Client: How does a binder cover a patch of exposed aromatic rings while also satisfying the charged, mostly acidic, side chains around it? My target is a class I SAM-dependent methyltransferase, and I have a 63-residue minibinder.

Target sequence: MQTKQELENWYEQEDPWDYTITEDDIYRKHFYLTVLEDLDGTYERALDIGAGEGFITKDLPAKEIHAIELSDTAAKRLPENVKRVSTPIGKYDLVLVTGLLYSQYDHRAIAKMATDAASKHVCIGGIVDWLRPYVFGELIRSFEFPYREYLSAFKVYETRP

Starting binder: MKKKKSLYERVVDILKRQYKRLIERYENNGVSFDSFLDHLKIMTKASKAMLKYAKKIDKEAEK

Predicted structure:
């Protein structure tokens, strides 16, 4: 499980991805955003749990965008249209969790946070072989596509009332 | 000395791989036909957005 200090050490490296945003990352971002556009077009409030530097977060199709990001270094790079929060504030009709439901993270706490914060859609992204199998309601969209040497999933759940 | 690929060319290369892999998954019965069509629809829309972005970046790099 990656701690806040371990995550901070990682982000304190200049360009922690070794790295640039690759073409695979650009594809994944546009794929995600296209799926969201196809679902609802515009959300009222979005929460991105584990937003990193906000590469996808800043372009989420929501009127209000909140991010939970433990790394202070990563979070200070969040664009001005994204509000950093330490905990969900009310309910969000869009909750995104990308690359966090893995064994090295506190995935149970993250899954519970997503469940409690969501009022409509929960979107889960991650490497198929690493992804812990949480369910957040009815699975309404499910995709798998190549990402680097891996197979990546993107799943959209509709929460139950 | 090697000619550097533009972002557009690199995006085209990635998109070709994505389309090929989707077709292979369908041919290998990895996805249903309905899932294939849904994926193809999303992929095509995303591809158009990516290529527009890449053209913009390439034009800025020519300055």
């Amino acid at each position: 499980m990656q701690t806040k200090q371990e995550l901070e050490n990682w982000y304190e490296q200049e360009d922690p991805w070794d790295y640039t945003i690759t073409e695979d990352d650009i594809y994944r971002k546009h794929f995600y955003l296209t799926v969201l556009e196809d679902l609802d077009g515009t959300y009222e409030r979005a929460l991105d749990i584990g937003a990193g530097e906000g590469f996808i977060t800043k372009d989420l199709p929501a009127k209000e965008i909140h991010a939970i990001e433990l790394s202070d270094t990563a979070a200070k790079r969040l664009p001005e249209n994204v509000k950093r929060v330490s905990t969900p504030i009310g309910k969000y009709d869009l909750v995104l969790v990308t690359g966090l439901l893995y064994s090295q993270y506190d995935h149970r706490a993250i899954a519970k946070m997503a469940t409690d914060a969501a009022s409509k859609h929960v979107c889960i992204g991650g490497i198929v072989d690493w992804l812990r199998p949480y369910v957040f309601g009815e699975l309404i969209r499910s995709f798998e596509f190549p990402y680097r040497e891996y197979l990546s999933a993107f799943k959209v759940y509709e929460t139950r009332p | 000395m090697k000619k550097k690929k533009s972002l557009y060319e690199r995006v085209v290369d990635i998109l070709k791989r994505q389309y090929k892999r989707l077709i292979e998954r369908y041919e290998n019965n990895g996805v249903s036909f309905d899932s294939f069509l849904d994926h193809l629809k999303i992929m095509t829309k995303a591809s158009k957005a990516m290529l527009k972005y890449a053209k913009k970046i390439d034009k800025e790099a020519e300055k």

Consultant: This one uses two helices. The first lies across the target's Glu23, Tyr27 and Pro146, and the second across its His30, Phe31 and Phe143. All the structures and outcomes here are computed, so they are plausible but unconfirmed by measurement.

Client: What does the binder substitution Lys45→Leu do?

Consultant: It is predicted to be harmless, without displacing the starting design as the incumbent. Leucine keeps this second-helix position against the target's Thr34 but gives up a salt bridge to the target's Asp38, which suggests that the bridge is dispensable.

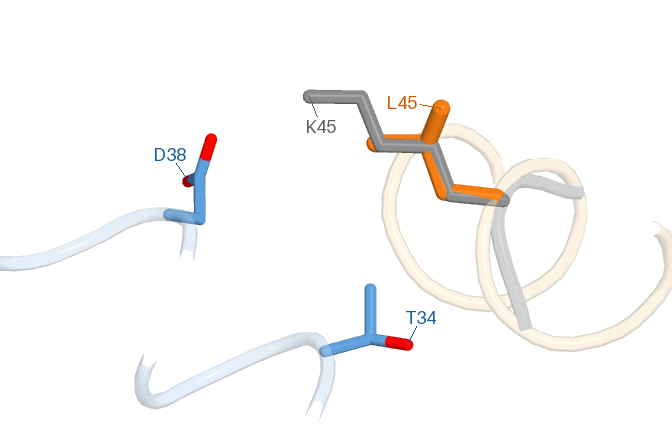
Lys45→Leu beside target Thr34 and Asp38, with the old side chain gray, the new one orange and target residues blue. Throughout, dashed lines are the polar contacts of just the one model drawn; only those that persist from model to model count as bonds in the text.

Client: And Glu24→Lys, on the first helix?

Consultant: The candidate ties with the incumbent in silico. Neither side chain makes lasting contact with the target, probably why reversing the charge matters so little.

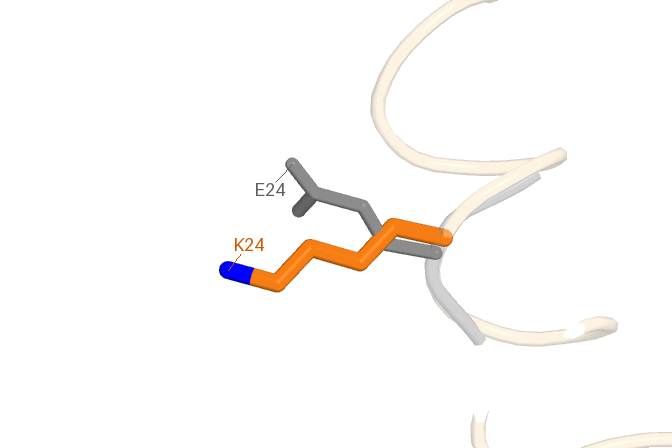
Glu24→Lys, with no target residue near enough to draw.

Client: What about Met50→Glu, on the second helix?

Consultant: Predicted binding is about the same. Glutamate rests against the target's Ile26, Tyr27 and His30 as methionine does, adding a hydrogen bond to the Tyr27 backbone. The cost of partly burying a charge may offset that bond.

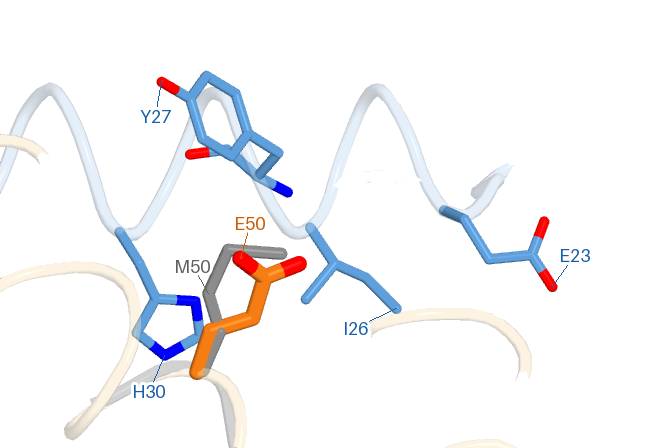
Met50→Glu near target Ile26, Tyr27 and His30, with the old binder laid onto the new pose.

Client: How does Gln18→Ala fare?

Consultant: It is level by the score. Alanine still touches the target's Tyr27 and Pro146 from the first helix, but loses glutamine's hydrogen bond to the Pro146 backbone, apparently at little cost. The starting design remains the incumbent.

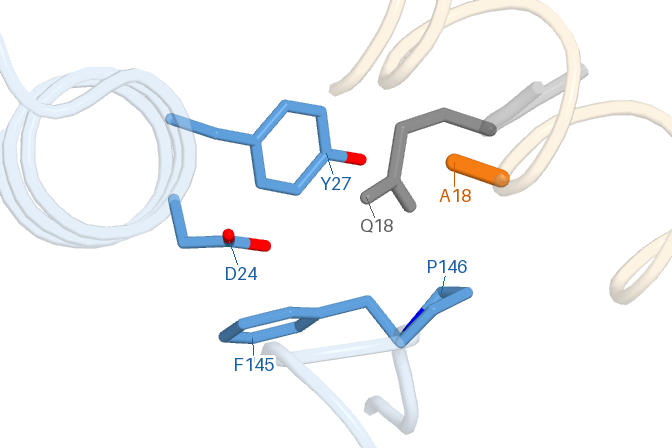
Gln18→Ala near target Tyr27, Phe145 and Pro146.

Client: What happens with Arg21→His/Asp38→Tyr?

Consultant: The pair is predicted to boost binding and is carried forward. The binder's Asp38 forms a salt bridge with the target's Arg141, but also sits near a like charge, the target's own Asp38. Tyrosine hydrogen-bonds to both and lies against them, keeping contact with target Phe143. Histidine, like the arginine it replaces, touches target Pro146. Relief of repulsion is a plausible cause, though neither substitution appears alone to settle the credit.

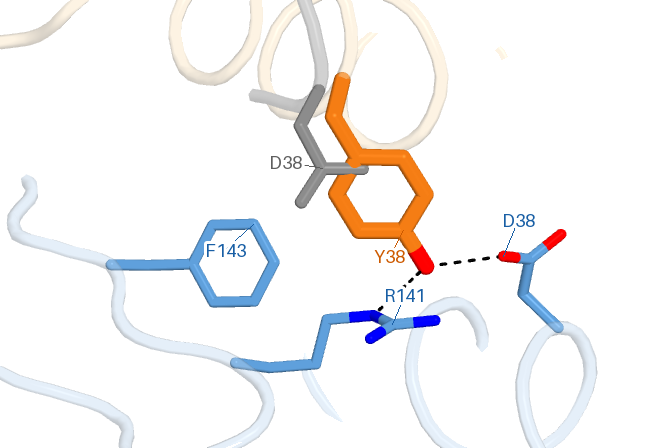
Binder Asp38→Tyr among target Asp38, Arg141 and Phe143.

Client: And Met50→Ser on that background?

Consultant: It outperforms the incumbent in silico and takes its place. Serine trades methionine's packing against the target's Ile26, Tyr27 and His30 for a hydrogen bond to His30. Meanwhile, binder Leu7 reaches target Ile21 and Glu23, and binder Val11 also meets Glu23, although binder Lys45 loses its salt bridge. A smaller side chain may let the first helix settle closer.

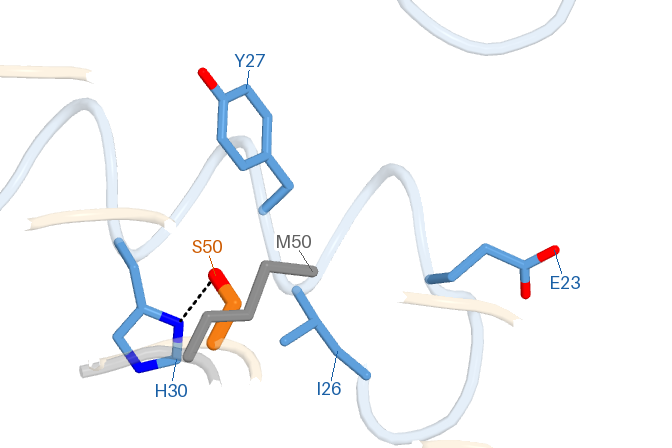
Met50→Ser near target Glu23, Ile26, Tyr27 and His30.

Client: What about His39→Tyr/Ile42→Trp, both on the second helix?

Consultant: That candidate is inferior by the score. Position 39 gains a hydrogen bond to the target's Glu144 backbone but loses contact with its Phe31. Tryptophan meets the same target residues as isoleucine: Phe31, Thr34, Val35, Asp38 and Phe143. Some first-helix contacts disappear, so the added bulk may wedge the partners apart, but either substitution could be responsible.

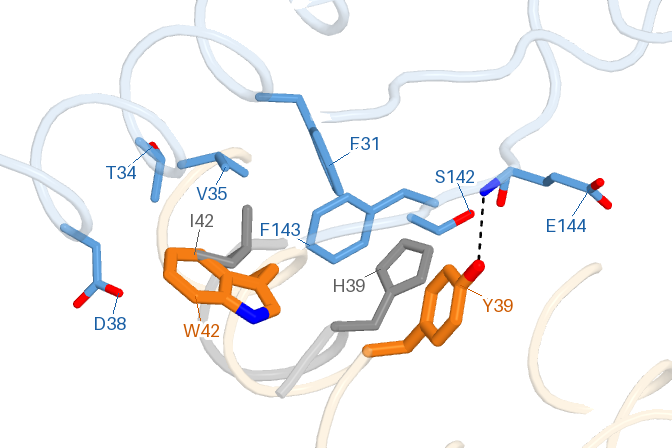
His39→Tyr/Ile42→Trp against target Phe31, Thr34, Val35, Phe143 and Glu144.

Client: How does Gln18→Leu compare?

Consultant: It makes no real difference to predicted binding. Leucine cannot hydrogen-bond to the target's Pro146 backbone, but adds target Phe145 to its nonpolar neighbors. Nearby, binder Arg17 loses its salt bridge to target Asp24, and the gains and losses seem to cancel.

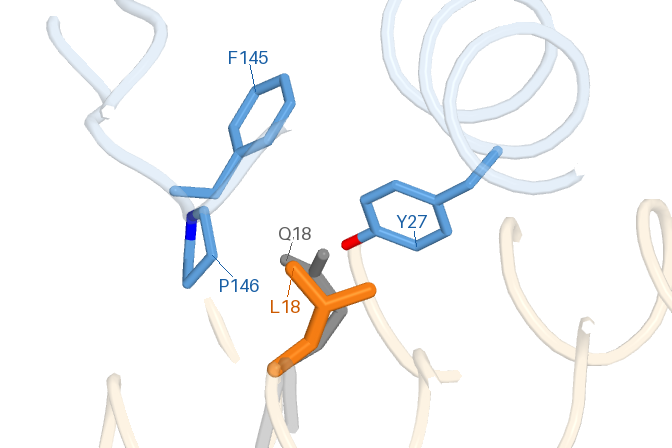
Gln18→Leu beside target Tyr27, Phe145 and Pro146.

Client: And Arg10→Lys/Gln18→Asn?

Consultant: Together they are predicted to be harmless. On the first helix, lysine still touches the target's Glu23, but lacks arginine's salt bridge to it and hydrogen bond to the target's Ile21 backbone. The shorter asparagine retains only packing against target Pro146. Binder Ser50 also loses its hydrogen bond. The contacts don't explain why these losses cost so little.

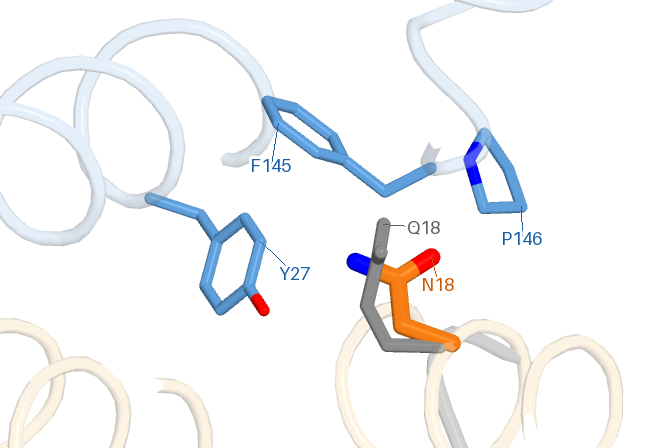
Gln18→Asn beside target Tyr27, Phe145 and Pro146.

Client: What does Lys45→Arg/Ala49→Phe do?

Consultant: It matches the incumbent in silico and is not retained. Arginine adds a salt bridge to the target's Asp38, while phenylalanine, a helical turn along, touches only the target's His30, as alanine does. The ring appears to have room but finds no new partner.

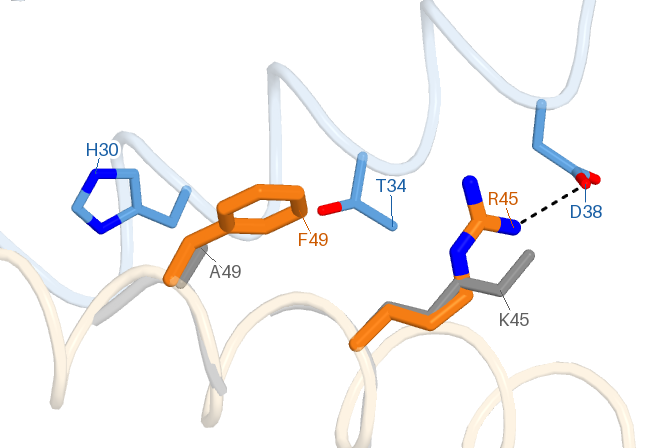
Lys45→Arg/Ala49→Phe along target His30, Thr34 and Asp38.

Client: What about Ser50→Thr?

Consultant: The two are comparable by the score, so serine stays. Threonine loses the hydrogen bond to the target's His30 and instead leans on its Ile26 and Tyr27. Given the results for methionine and glutamate, small size seems to matter more here than that particular bond.

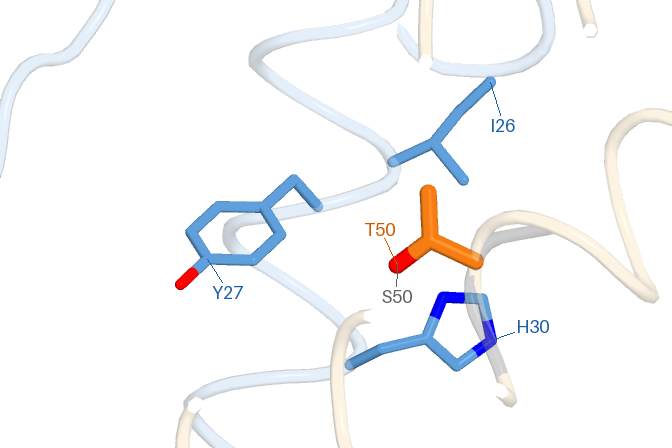
Ser50→Thr near target Ile26, Tyr27 and His30.

Client: How does Gln18→Arg/Arg25→Tyr fare?

Consultant: It is predicted to diminish binding greatly, and the binder sits differently. Arg18 leaves the target's Tyr27 and Pro146 for a salt bridge with its Glu37. Position 25, farther along the first helix, gives up a salt bridge to target Glu144 and touches target Pro16 instead. With the whole arrangement changed, I cannot separate the two effects.

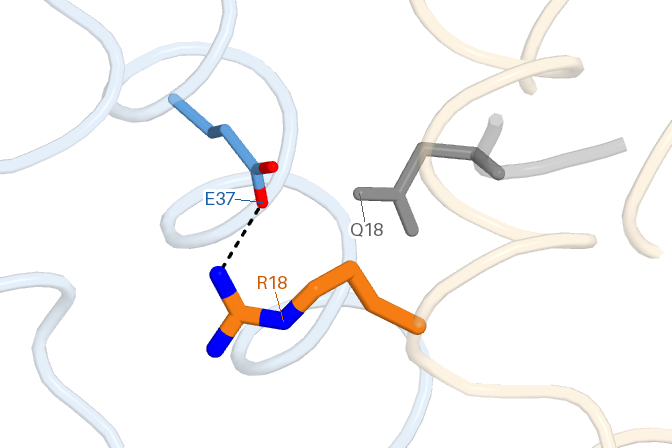
Gln18→Arg near target Glu37, with the old binder laid onto the new pose.

Client: And Ile42→Val?

Consultant: This is predicted to be harmless, with no gain. Valine, one carbon smaller, no longer reaches the target's Asp38 but still covers its Phe31, Thr34, Val35 and Phe143. That largely nonpolar contact seems sufficient.

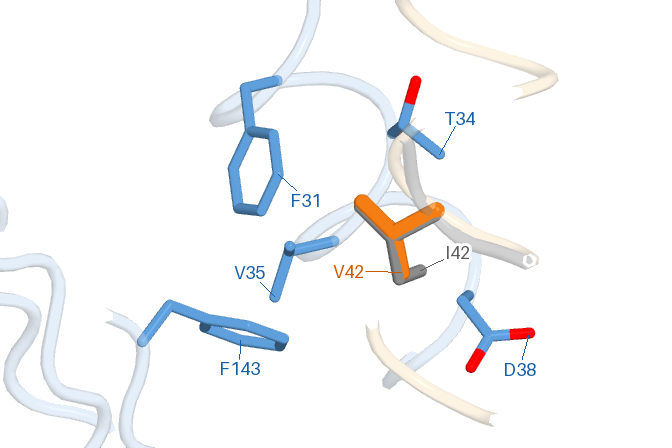
Ile42→Val among target Phe31, Thr34, Val35, Asp38 and Phe143.

Client: What about Lys45→Arg alone?

Consultant: Computed binding holds steady. Arginine keeps the contact with the target's Thr34 and adds a salt bridge to its Asp38. As leucine also suggests, that bridge is worth little, perhaps because water competes for the charges.

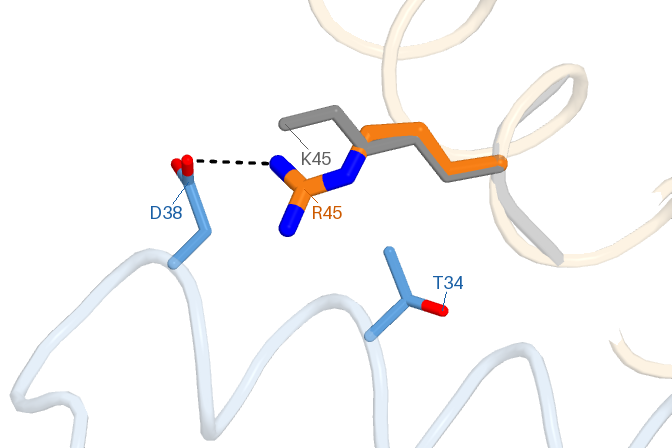
Lys45→Arg beside target Thr34 and Asp38.

Client: What happens with Gln18→Arg/Ala46→Leu?

Consultant: The candidate underperforms severely in silico. Arginine keeps glutamine's contacts and adds a salt bridge to the target's Asp24. On the second helix, leucine adds target Tyr27 to alanine's contacts with His30 and Phe31. However, binder Leu7 loses target Ile21 and Glu23, and binder Val11 loses Glu23 too. Extra bulk at either position may lift that end of the first helix.

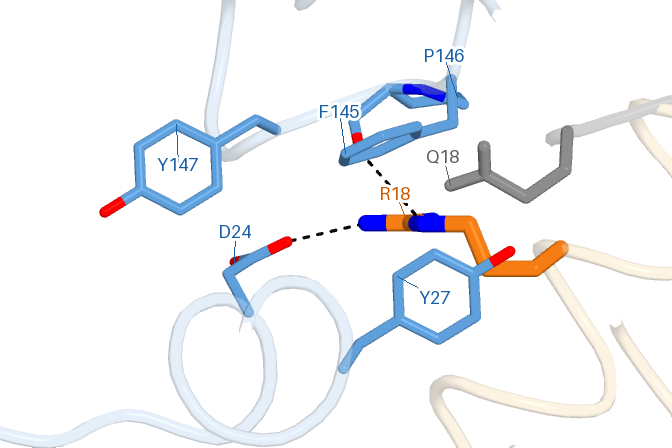
Gln18→Arg near target Asp24, Tyr27 and Pro146.

Client: And Arg17→Gln/Ala46→Asp?

Consultant: The pair is predicted to be very harmful, and the binder cannot be placed reliably, so its new contacts are unknown. Glutamine removes the charge that pairs with the target's Asp24, while aspartate puts a charge where alanine meets the target's His30 and Phe31. Burying a carboxylate there could be costly, but that is only an inference.

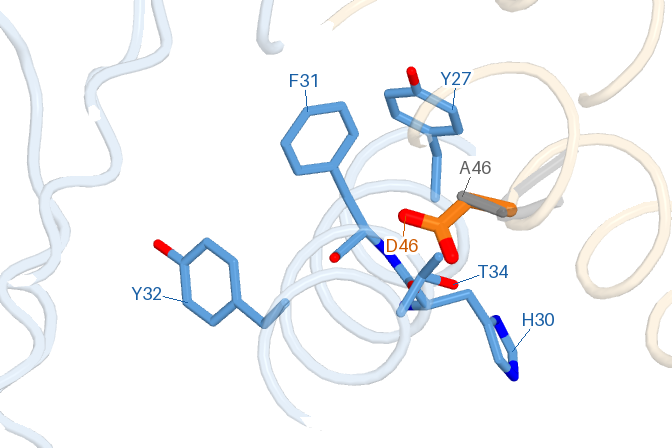
Ala46→Asp near target Tyr27, His30, Phe31 and Thr34, with the variant laid onto the earlier design's pose.

Client: How does Arg17→Lys compare?

Consultant: It is about equal by the score, and the incumbent stands. From the first helix, arginine pairs with the target's Asp24, rests on its Pro146 and hydrogen-bonds to its Arg148 backbone. Lysine merely grazes Pro146, so those polar contacts appear optional, at least while the positive charge remains.

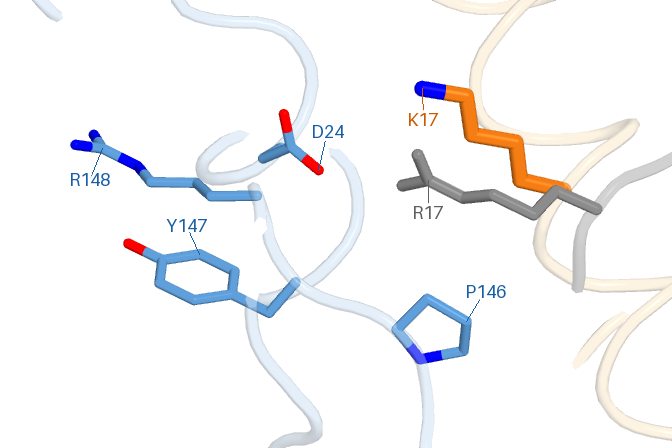
Arg17→Lys near target Asp24, Pro146, Tyr147 and Arg148.

Client: Which design is best overall?

Consultant: The one carrying Arg21→His/Asp38→Tyr/Met50→Ser. It is superior to the start by the score, and its interface is predicted with confidence.

Final binder: MKKKKSLYERVVDILKRQYKHLIERYENNGVSFDSFLYHLKIMTKASKASLKYAKKIDKEAEK

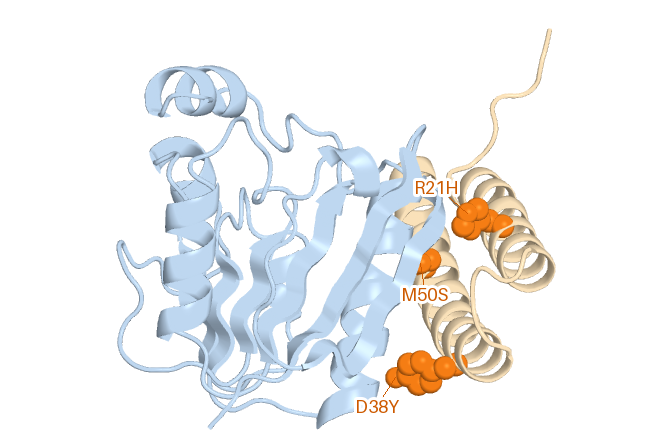
The final complex, with the target pale blue, the binder pale orange and the side chains of Arg21→His/Asp38→Tyr/Met50→Ser as orange spheres.

Client: So what does this target want from a binder?

Consultant: The predictions favor a compact, largely nonpolar center. Binder Ile14 and Leu15 cover the target's Tyr27, while binder His39, Ile42 and Ala46 gather around its Phe31, with valine also serving at 42. They favor tyrosine over aspartate at binder position 38, facing the target's Asp38 and Arg141, at least alongside histidine at 21. At position 50 they favor a small side chain, serine or threonine.

Around that center, binder Arg10, Arg17, Arg25 and Lys41 pair with the target's Glu23, Asp24, Glu144 and Asp38, though salt bridges from positions 10, 17 and 45 seem individually expendable. Position 18 accepts glutamine, alanine, leucine or asparagine.

The predictions disfavor arginine at 18, leucine or aspartate at 46, and larger aromatics at 39 and 42 together, although each warning rests on paired substitutions. Overall, they favor letting both helices lie close to the target over adding contacts with bigger side chains.